# Side-chain replacements in a minibinder against a CBS domain protein

The target is a CBS domain-containing protein from Shewanella.

Target sequence: MEIRVSEIMSTRVVTIDMDDRLTIVKEIFDSAPFHHLLVVENDSLQGVLSERDYLRTLSPHIGSIGETERDSDTLHRRAHQVMSRDPITIAPEADIKTAGQLMLAHDIGCLPVMTFSKIVGIITWKDLLRAFCHDELVPQQE

Starting binder sequence: MRLYRTKKTADFLNSMFNADDPDPEVLLRADGKLHYVPIKEIKGDKAIVEVDGKEYEIEVEEL

Backbone model:
Amino acid sequence: MEIRVSEIMSTRVVTIDMDDRLTIVKEIFDSAPFHHLLVVENDSLQGVLSERDYLRTLSPHIGSIGETERDSDTLHRRAHQVMSRDPITIAPEADIKTAGQLMLAHDIGCLPVMTFSKIVGIITWKDLLRAFCHDELVPQQE
Amino acid sequence: MRLYRTKKTADFLNSMFNADDPDPEVLLRADGKLHYVPIKEIKGDKAIVEVDGKEYEIEVEEL
């Protein structure tokens, strides 16, 4: 029996605006246990900002460990300047195998879940792993 | 599924929640920090949240 994205997705979604500065992104990633933010303009999905992208922006030069003064200047940049545009999305009625295949094919860990143009949730690779690790969510041989 | 979102203010981020979840929460910015805070009640276009033992009204919109 196929498990649908809507059955395991998170509906607790935090969005930021395209013009929000990375200072708020830092606050979110420092305070919360998730690694992806959805970036919107007037509630329309515009991009995804991963913690990996954020950290890469802070420390773009390999070997420049501890360059905190430049990190402060970088924190004034806006979300749209660092986000990944044109995110791969998925419908809530899609099965979770399709979600996993998309994540693997595109080397991404997060899919915004969309009904038409509305954000209805977010599904991550951890959601897929959690589903696999629970007998109730993944059918097993009797 | 009854999805809502909070209106962004100086103190609140844009957060979605499902009112049918057993313990719905939203993300609040307070005192330079972020907190998941419980939704106690929804009254029309307002929701009651509890922060440090005090209740506050926030604006919400059903999606």
């Amino acid at each position: 029996m196929e498990i649908r994205v809507s059955e395991i997705m998170s509906t607790r979604v935090v969005t930021i605006d395209m013009d929000d500065r990375l200072t708020i992104v830092k606050e979110i990633f420092d305070s919360a246990p998730f690694h992806h933010l959805l970036v919107v303009e007037n509630d329309s999905l515009q991009g995804v900002l991963s913690e990996r992208d954020y950290l890469r922006t802070l420390s773009p030069h390999i070997g420049s460990i501890g360059e905190t003064e430049r990190d402060s200047d970088t924190l004034h940049r806006r979300a749209h300047q660092v986000m990944s545009r044109d995110p791969i999305t998925i419908a809530p009625e899609a099965d979770i195998k399709t979600a996993g295949q998309l994540m693997l094919a595109h080397d991404i860990g997060c899919l915004p879940v969309m009904t038409f143009s509305k954000i209805v949730g977010i599904i991550t690779w951890k959601d897929l792993l959690r589903a696999f690790c629970h007998d109730e969510l993944v059918p097993q041989q009797e | 599924m009854r999805l809502y979102r909070t209106k962004k203010t100086a103190d609140f981020l844009n957060s979605m929640f499902n009112a049918d979840d057993p313990d719905p929460e939203v993300l609040l910015r307070a005192d330079g920090k972020l907190h998941y805070v419980p939704i106690k009640e929804i009254k029309g276009d307002k929701a009651i949240v509890e922060v440090d033992g005090k209740e506050y009204e926030i604006e919400v919109e059903e999606l």

All complexes here are computed models, and the binding outcomes drawn from them are predictions, not measurements.

1. The first variant changes the binder's arginine 5 to glutamine, lysine 33 to alanine and leucine 34 to phenylalanine. Arg5 forms a salt bridge with target Asp43, Lys33 grazes target Glu27, and Leu34 rests against target Glu27, Ile28 and Ser31. Predicted binding is greatly reduced from the start. The model cannot place the variant reliably, so the lost charges and bulkier ring are only possible causes.

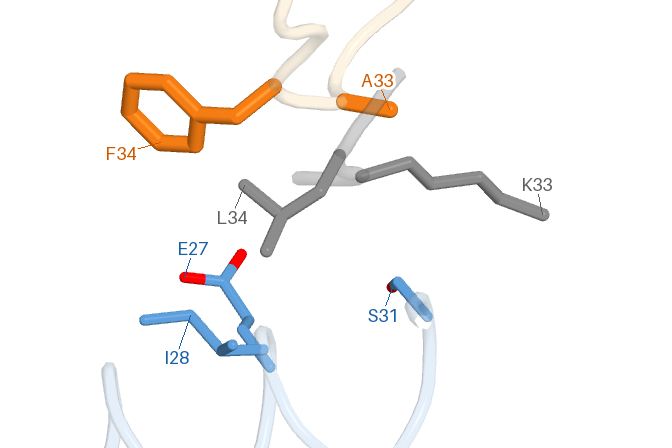
Leucine 34 to phenylalanine and lysine 33 to alanine on the earlier pose, with old side chains gray, new ones orange, and target Glu27, Ile28 and Ser31 blue. The close-ups each come from a single predicted structure, whose polar contacts are dashed; the discussion ignores those that don't recur across predictions.

2. Again from the start, leucine 3 goes to arginine, aspartate 21 to leucine and leucine 34 to methionine. Leu3 lies against target Thr11 and Val120, Asp21 skims target Thr11, and Leu34 meets the target helix. The result is a large predicted loss. No dependable complex emerges, though disturbing both leucines plausibly costs nonpolar packing.

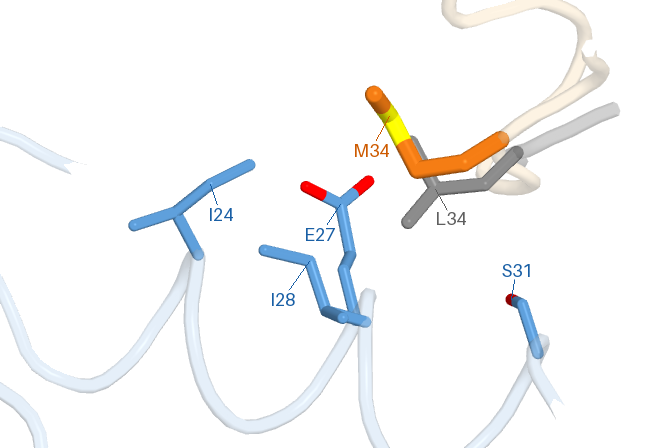
Leucine 34 to methionine, overlaid on the earlier pose by target Ile24, Glu27, Ile28 and Ser31.

3. This variant changes asparagine 18 to aspartate, arginine 29 to histidine and leucine 34 to isoleucine. Asn18 just reaches target Thr11, while Arg29 pairs with Glu27 on the target helix that Leu34 touches. The variant is far less likely to bind, by the model. Its placement is uncertain, but histidine, shorter and mostly neutral, would struggle to keep arginine's salt bridge.

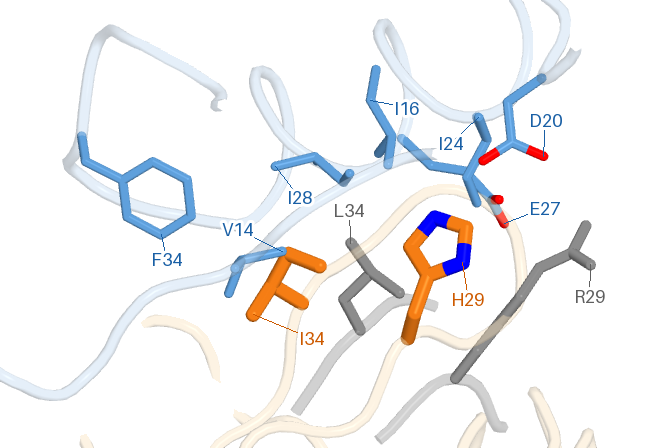
Leucine 34 to isoleucine and arginine 29 to histidine, on the earlier pose near target Ile24, Glu27 and Ile28.

4. Next come lysine 8 to valine, asparagine 18 to serine and glycine 32 to histidine. From a loop, Lys8 bridges to target Asp17 and Asp20; Asn18 and Gly32 only brush target Thr11 and Glu27, respectively. The set is predicted to be very harmful. There is no trustworthy structure to inspect, though valine cannot pair with acids as lysine does.

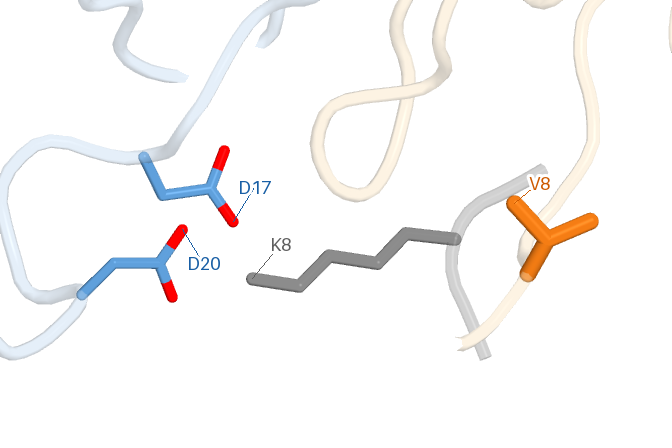
Lysine 8 to valine, on the earlier pose beside target Asp17 and Asp20.

5. Here lysine 8 changes to arginine, serine 15 to valine and aspartate 20 to glutamate. Lys8 pairs with the target aspartates, Ser15 lightly touches target Val13 and Val14, and the binder's own Asp20 has no lasting contact. Predicted binding is improved, and this becomes the running best. Arg8 keeps the salt bridges, Val15 stays marginal and Glu20 stays free. Binder Asn14 adds a hydrogen bond to target Thr15, and binder Met16 now meets target Thr11. Arginine's broad charged group may suit the acids, and valine may steady its strand, but their effects cannot be separated.

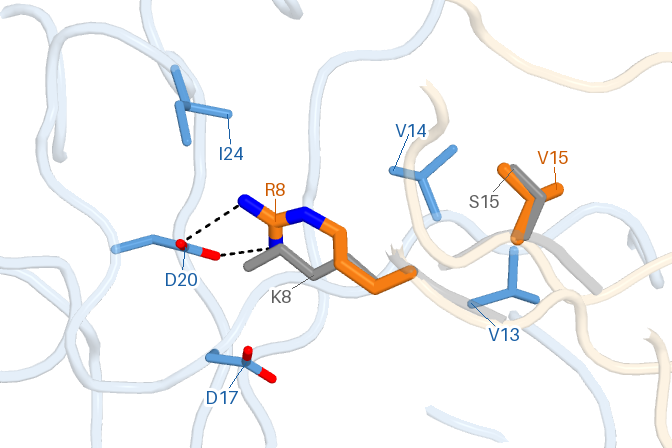
Lysine 8 to arginine and serine 15 to valine, with target Val13, Val14, Asp17 and Asp20.

6. The replacements are methionine 16 to glutamine, glutamate 25 to tyrosine and leucine 34 to tyrosine. Met16 nestles among target Thr11, Val13, Ile119 and Val120, Glu25 pairs with target Arg12, and Leu34 lies on the target helix. Predicted binding is reduced. Gln16 keeps the backbone bond to target Val13 but trades its packing for a hydrogen bond to the backbone of target Ile119. Both tyrosines find target surface, although the salt bridge goes and binder Met1 and Leu3 lose contacts. A polar amide may be a poor match for methionine's largely nonpolar site.

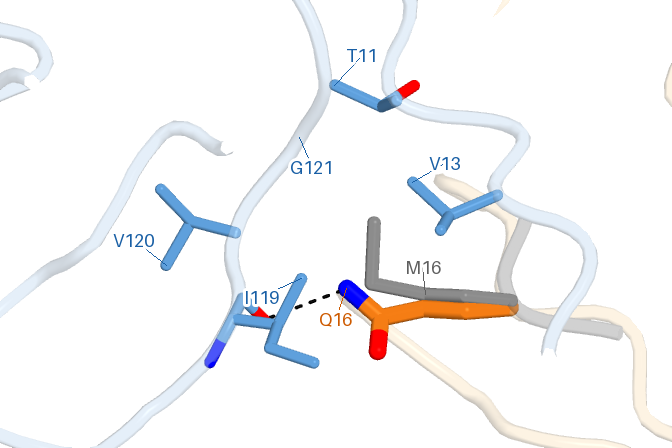
Methionine 16 to glutamine, among target Thr11, Val13, Ile119 and Val120.

7. A single replacement takes leucine 13 to isoleucine, in a loop where leucine leans on target Ile24 and Ile28. This brings a predicted loss. Ile13 holds only target Ile24, and hydrogen bonds to target Thr15 and Ser31 disappear elsewhere, though binder Tyr36 gains target Phe34. Since the isomers are similarly hydrophobic, shape is the likely cause: isoleucine branches closer to the backbone.

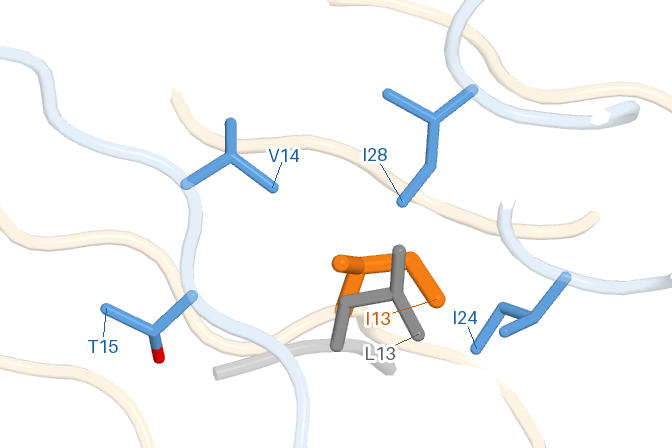
Leucine 13 to isoleucine, with target Val14, Thr15, Ile24 and Ile28.

8. This variant combines leucine 3 to methionine, arginine 8 to tyrosine and methionine 16 to glutamine. Leu3 and Met16 share target Thr11 and Val120, and Arg8 engages target Asp17 and Asp20. The model finds it less likely to bind. Met3 makes only glancing contact, Tyr8 gives up the salt bridges to lie on target Ile24, and Gln16 again exchanges packing for a hydrogen bond. Any of these could contribute.

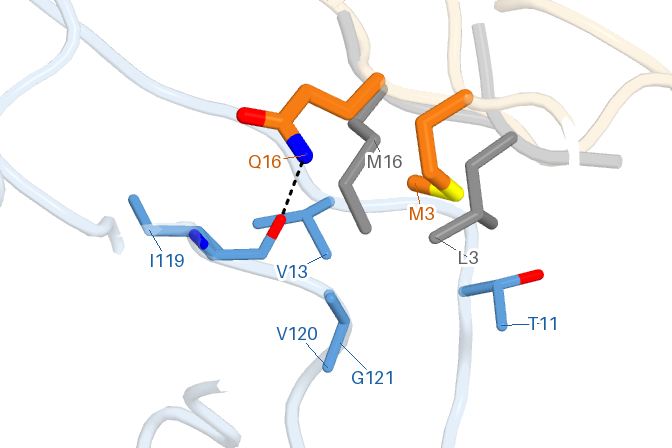
Methionine 16 to glutamine and leucine 3 to methionine, with target Thr11, Val13, Ile119 and Val120.

9. Changing arginine 29 to glutamate reverses the charge of a strand residue that lies along target Ile24 and pairs with target Glu27. The replacement is predicted to be harmful. Glu29 hardly reaches Ile24, the salt bridge is gone, and binder Leu34 loses its backbone hydrogen bond to target Ser31. Repulsion between the acids may add to the cost.

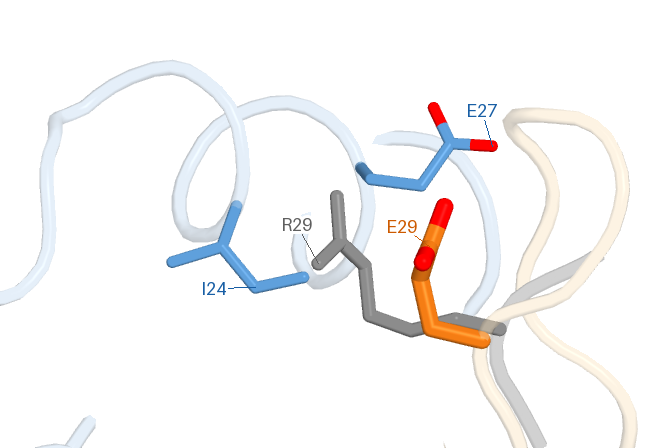
Arginine 29 to glutamate, beside target Ile24 and Glu27.

10. Now asparagine 14 goes to tyrosine, glutamate 25 to phenylalanine and aspartate 52 to lysine. Asn14 bonds to target Thr15 through backbone and side chain, Glu25 pairs with target Arg12, and Asp52 has no regular target partner. Predicted binding is essentially unchanged, and the running best stands. Tyr14 retains the backbone bond and Phe25 lies against target Arg12, while binder Asp23 and Tyr36 pick up target Arg12 and Phe34, respectively. These gains may offset the lost polar interactions.

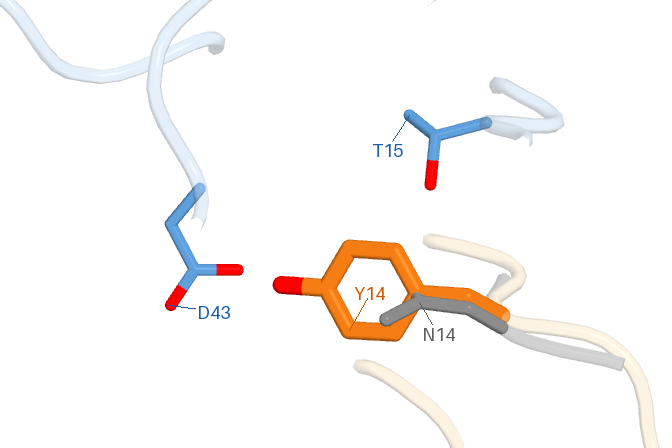
Asparagine 14 to tyrosine, near target Thr15 and Asp43.

11. Three loop residues change: arginine 8 to leucine, asparagine 14 to isoleucine and glutamate 20 to serine. Arg8 holds the target aspartates and Asn14 bonds to target Thr15, while Glu20 makes no sustained contact. A large predicted loss follows. The model settles on no clear arrangement, but the result fits the earlier losses when position 8 gives up its charge.

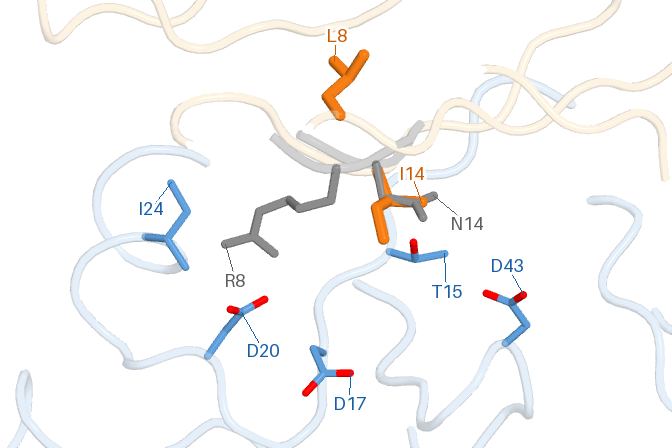
Asparagine 14 to isoleucine and arginine 8 to leucine, on the earlier pose with target Thr15, Asp17 and Asp20.

12. Taking arginine 29 to asparagine puts a short, neutral side chain where arginine contacts target Ile24 and Glu27. Predicted binding is reduced. Asn29 only grazes Ile24 and forms no salt bridge, and binder Asn14 loses its side-chain bond to target Thr15. Since neutral and acidic replacements both fall short, arginine's reach and positive charge probably matter in themselves.

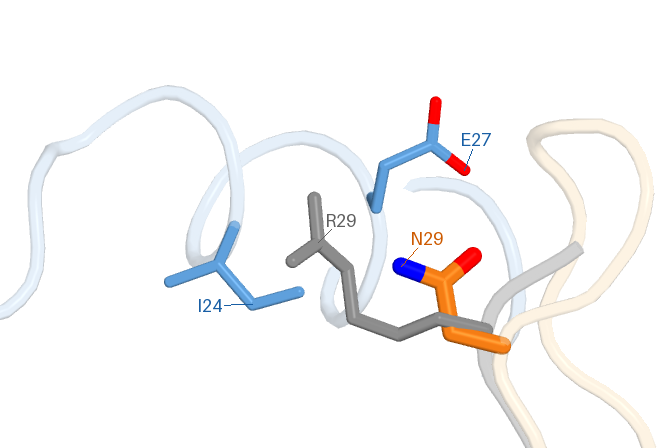
Arginine 29 to asparagine, beside target Ile24 and Glu27.

13. The next replacement is methionine 16 to tryptophan, on the strand facing target Thr11, Val13, Ile119 and Val120. By the model, binding becomes less likely. The backbone bond to target Val13 survives, but the ring lies against target Thr15, Asp43 and Ile119, and binder Met1, Leu3 and Leu34 each lose contact with a partner. Tryptophan seems too bulky for the space methionine fills.

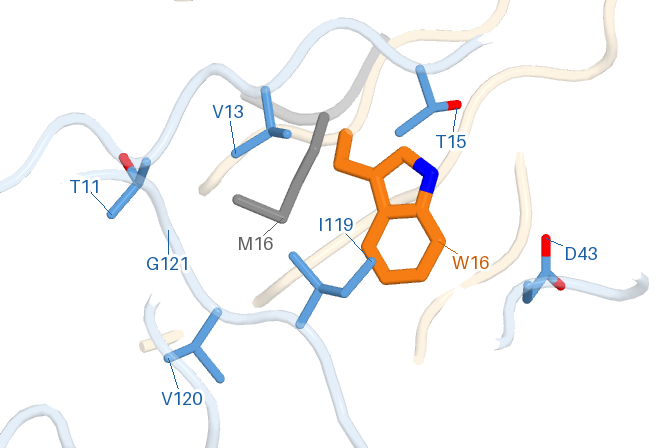
Methionine 16 to tryptophan, with target Val13, Thr15, Asp43 and Ile119.

14. This variant changes only phenylalanine 12 to asparagine, at a loop position with no persistent target contact. Predicted binding is greatly improved, making this the running best. Asn12 does not engage the target either. Elsewhere, binder Asp23 gains a backbone hydrogen bond to target Arg12 and binder Tyr36 meets target Phe34, while binder Asn14, Met16 and Arg29 give up some contact. These shifts do not explain so large a gain; asparagine may favor a loop shape that presents its neighbors better.

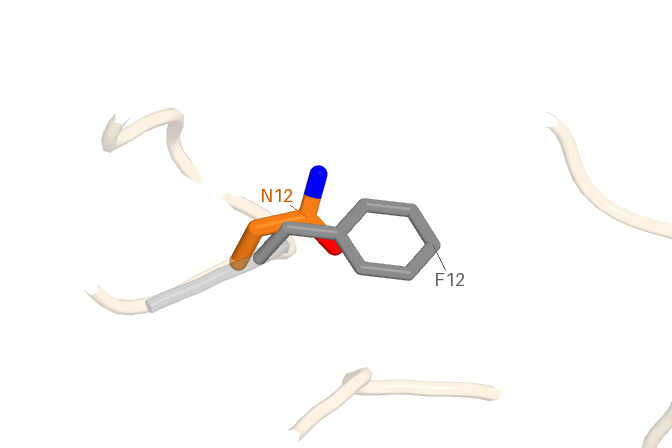
Phenylalanine 12 to asparagine, with no target residue near enough to draw.

15. On the new background, arginine 5 goes to methionine, leucine 13 to phenylalanine and leucine 34 to serine. Arg5 pairs with target Asp43, and both leucines press on the target helix around Ile28. Together these are predicted to be very harmful. No reliable complex results, but removing a charge while reshaping the cover over the helix could weaken separate parts of the interface.

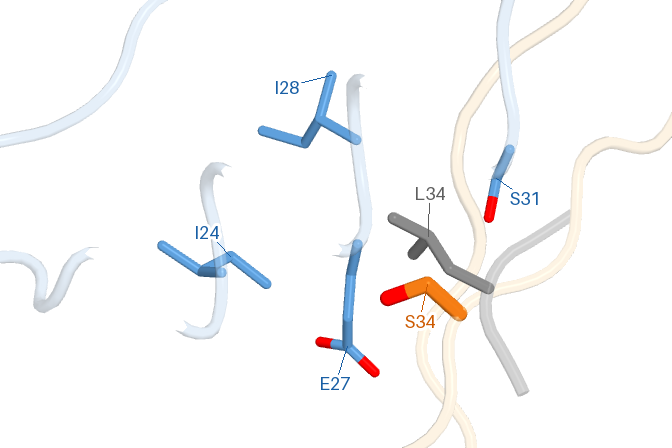
Leucine 34 to serine, on the earlier pose by target Ile24, Glu27, Ile28 and Ser31.

16. The replacements here are asparagine 18 to aspartate, glutamate 25 to arginine and aspartate 52 to lysine. Asn18 now rests on target Thr11, Glu25 pairs with target Arg12, and Asp52 lacks a stable contact. There is a predicted gain, and all three join the running best. Asp18 still touches target Thr11, while Arg25 and Lys52 have no steady partner. Target Arg12 releases binder Asp23 and forms its salt bridge with binder Asp21. That pairing may be more favorable, but no single replacement can take the credit.

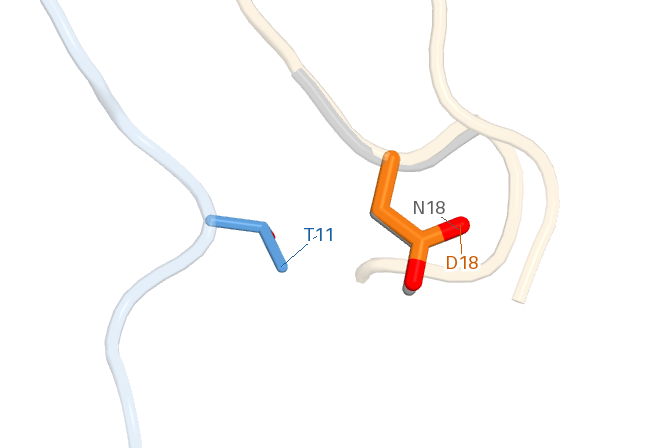
Asparagine 18 to aspartate, next to target Thr11.

17. This variant takes leucine 3 to arginine, arginine 8 to leucine and asparagine 14 to isoleucine. Leu3 touches target Thr11 and Val120, Arg8 bridges the target aspartates, and Asn14 shares a backbone bond with target Thr15. Predicted binding is sharply reduced. Ile14 keeps that bond, but Leu8 disengages, Arg3 retains only target Val120, and binder Met16 loses target Thr11 and Val120. Lost charge pairing and looser packing probably combine.

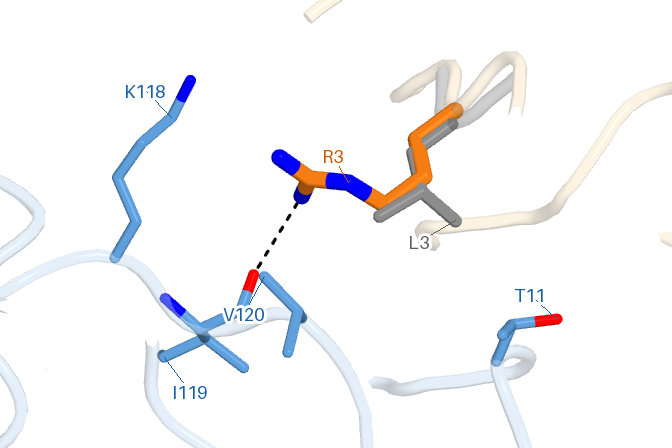
Leucine 3 to arginine, with target Thr11, Lys118, Ile119 and Val120.

18. Next are leucine 13 to lysine, phenylalanine 17 to tyrosine and leucine 63 to glutamine. Leu13 sits on target Ile24 and Ile28, whereas Phe17 and Leu63 merely brush target Thr11 and Lys118, respectively. The outcome is a predicted loss. Gln63 gains hydrogen bonds with target Lys118 and Ile119, and Tyr17 stays marginal. However, binder Lys13 and Leu27 both lose target Ile28, and binder Arg8 loses target Asp20. Placing a charge on the nonpolar helix face may outweigh the new bonds.

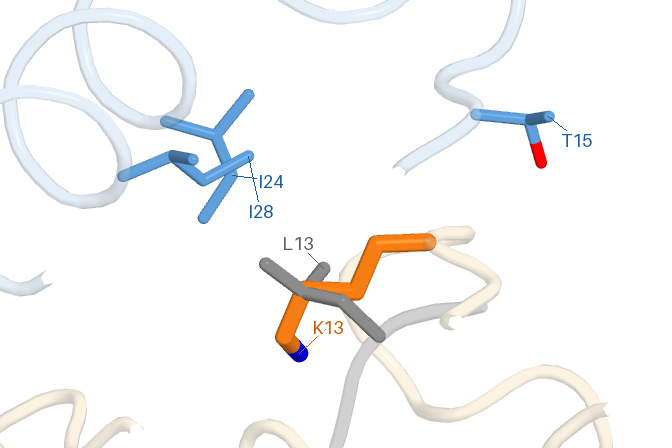
Leucine 13 to lysine, near target Thr15, Ile24 and Ile28.

19. Along one strand, valine 15 changes to alanine, methionine 16 to phenylalanine and aspartate 18 to asparagine. Val15 skims target Val13 and Val14, Met16 fits against target Thr11, Val13 and Val120, and Asp18 also touches Thr11. The variant is much less likely to bind, by the model. Ala15 and Asn18 keep similar contacts, but Phe16 leaves target Thr11 and Val120 for Thr15 and Ile119. This echoes tryptophan and suggests that rings fit poorly here, though alanine could also weaken the strand.

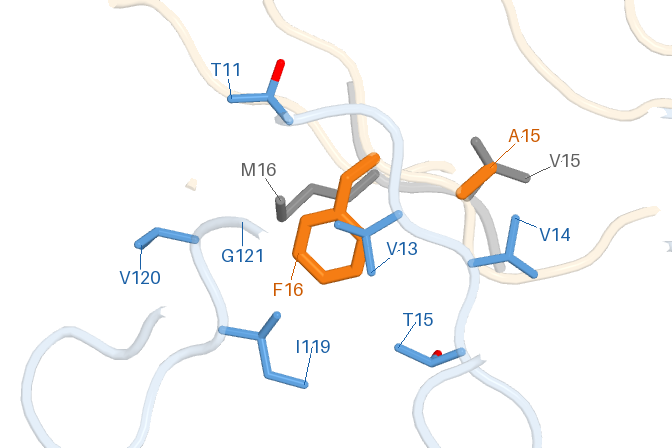
Methionine 16 to phenylalanine and valine 15 to alanine, with target Thr11, Val13, Thr15, Ile119 and Val120.

The best design overall is variant 16, with predicted binding greatly improved over the start. It carries Arg8, Val15 and Glu20 from variant 5, Asn12 from variant 14, and its own Asp18, Arg25 and Lys52.

Final binder sequence: MRLYRTKRTADNLNVMFDAEDPDPRVLLRADGKLHYVPIKEIKGDKAIVEVKGKEYEIEVEEL

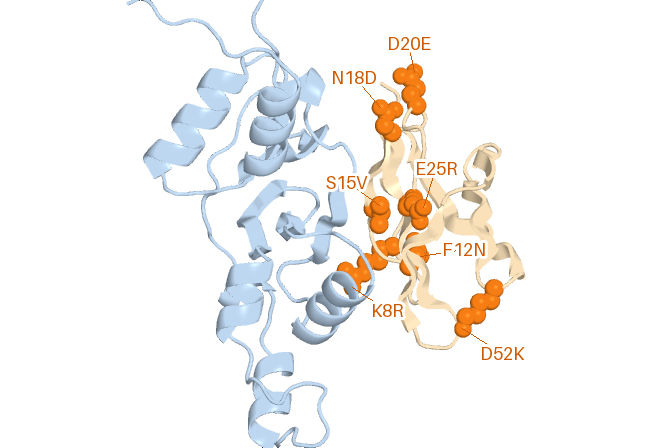
The final complex, with the target pale blue, the binder pale orange and side chains that differ from the start as orange spheres.

For this target, the predictions favor a binder whose backbone at positions 14 and 16 pairs with target Thr15 and Val13, flanked by closely fitting nonpolar side chains. On one side, binder Met16 and Leu3 cover the patch around target Thr11 and Val120. On the other, binder Leu13, Leu27 and Leu34 gather around target Ile28, and Tyr36 extends the contact to target Ala32, Pro33 and Phe34.

They also favor long, positive side chains at binder position 8, facing target Asp17 and Asp20, and position 29, facing target Glu27. The same may hold at position 5, facing target Asp43, although it changes only alongside Leu34. Binder Asp21 supplies an acid for target Arg12, and asparagine is strongly preferred to phenylalanine at binder position 12 despite making no steady contact.

The clearest things to avoid, each predicted to be harmful alone, are isoleucine at binder position 13, tryptophan at 16, and glutamate or asparagine at 29. Combined replacements also argue, less directly, against a neutral residue at 8, glutamine or phenylalanine at 16, and giving up the leucines at 3 and 34.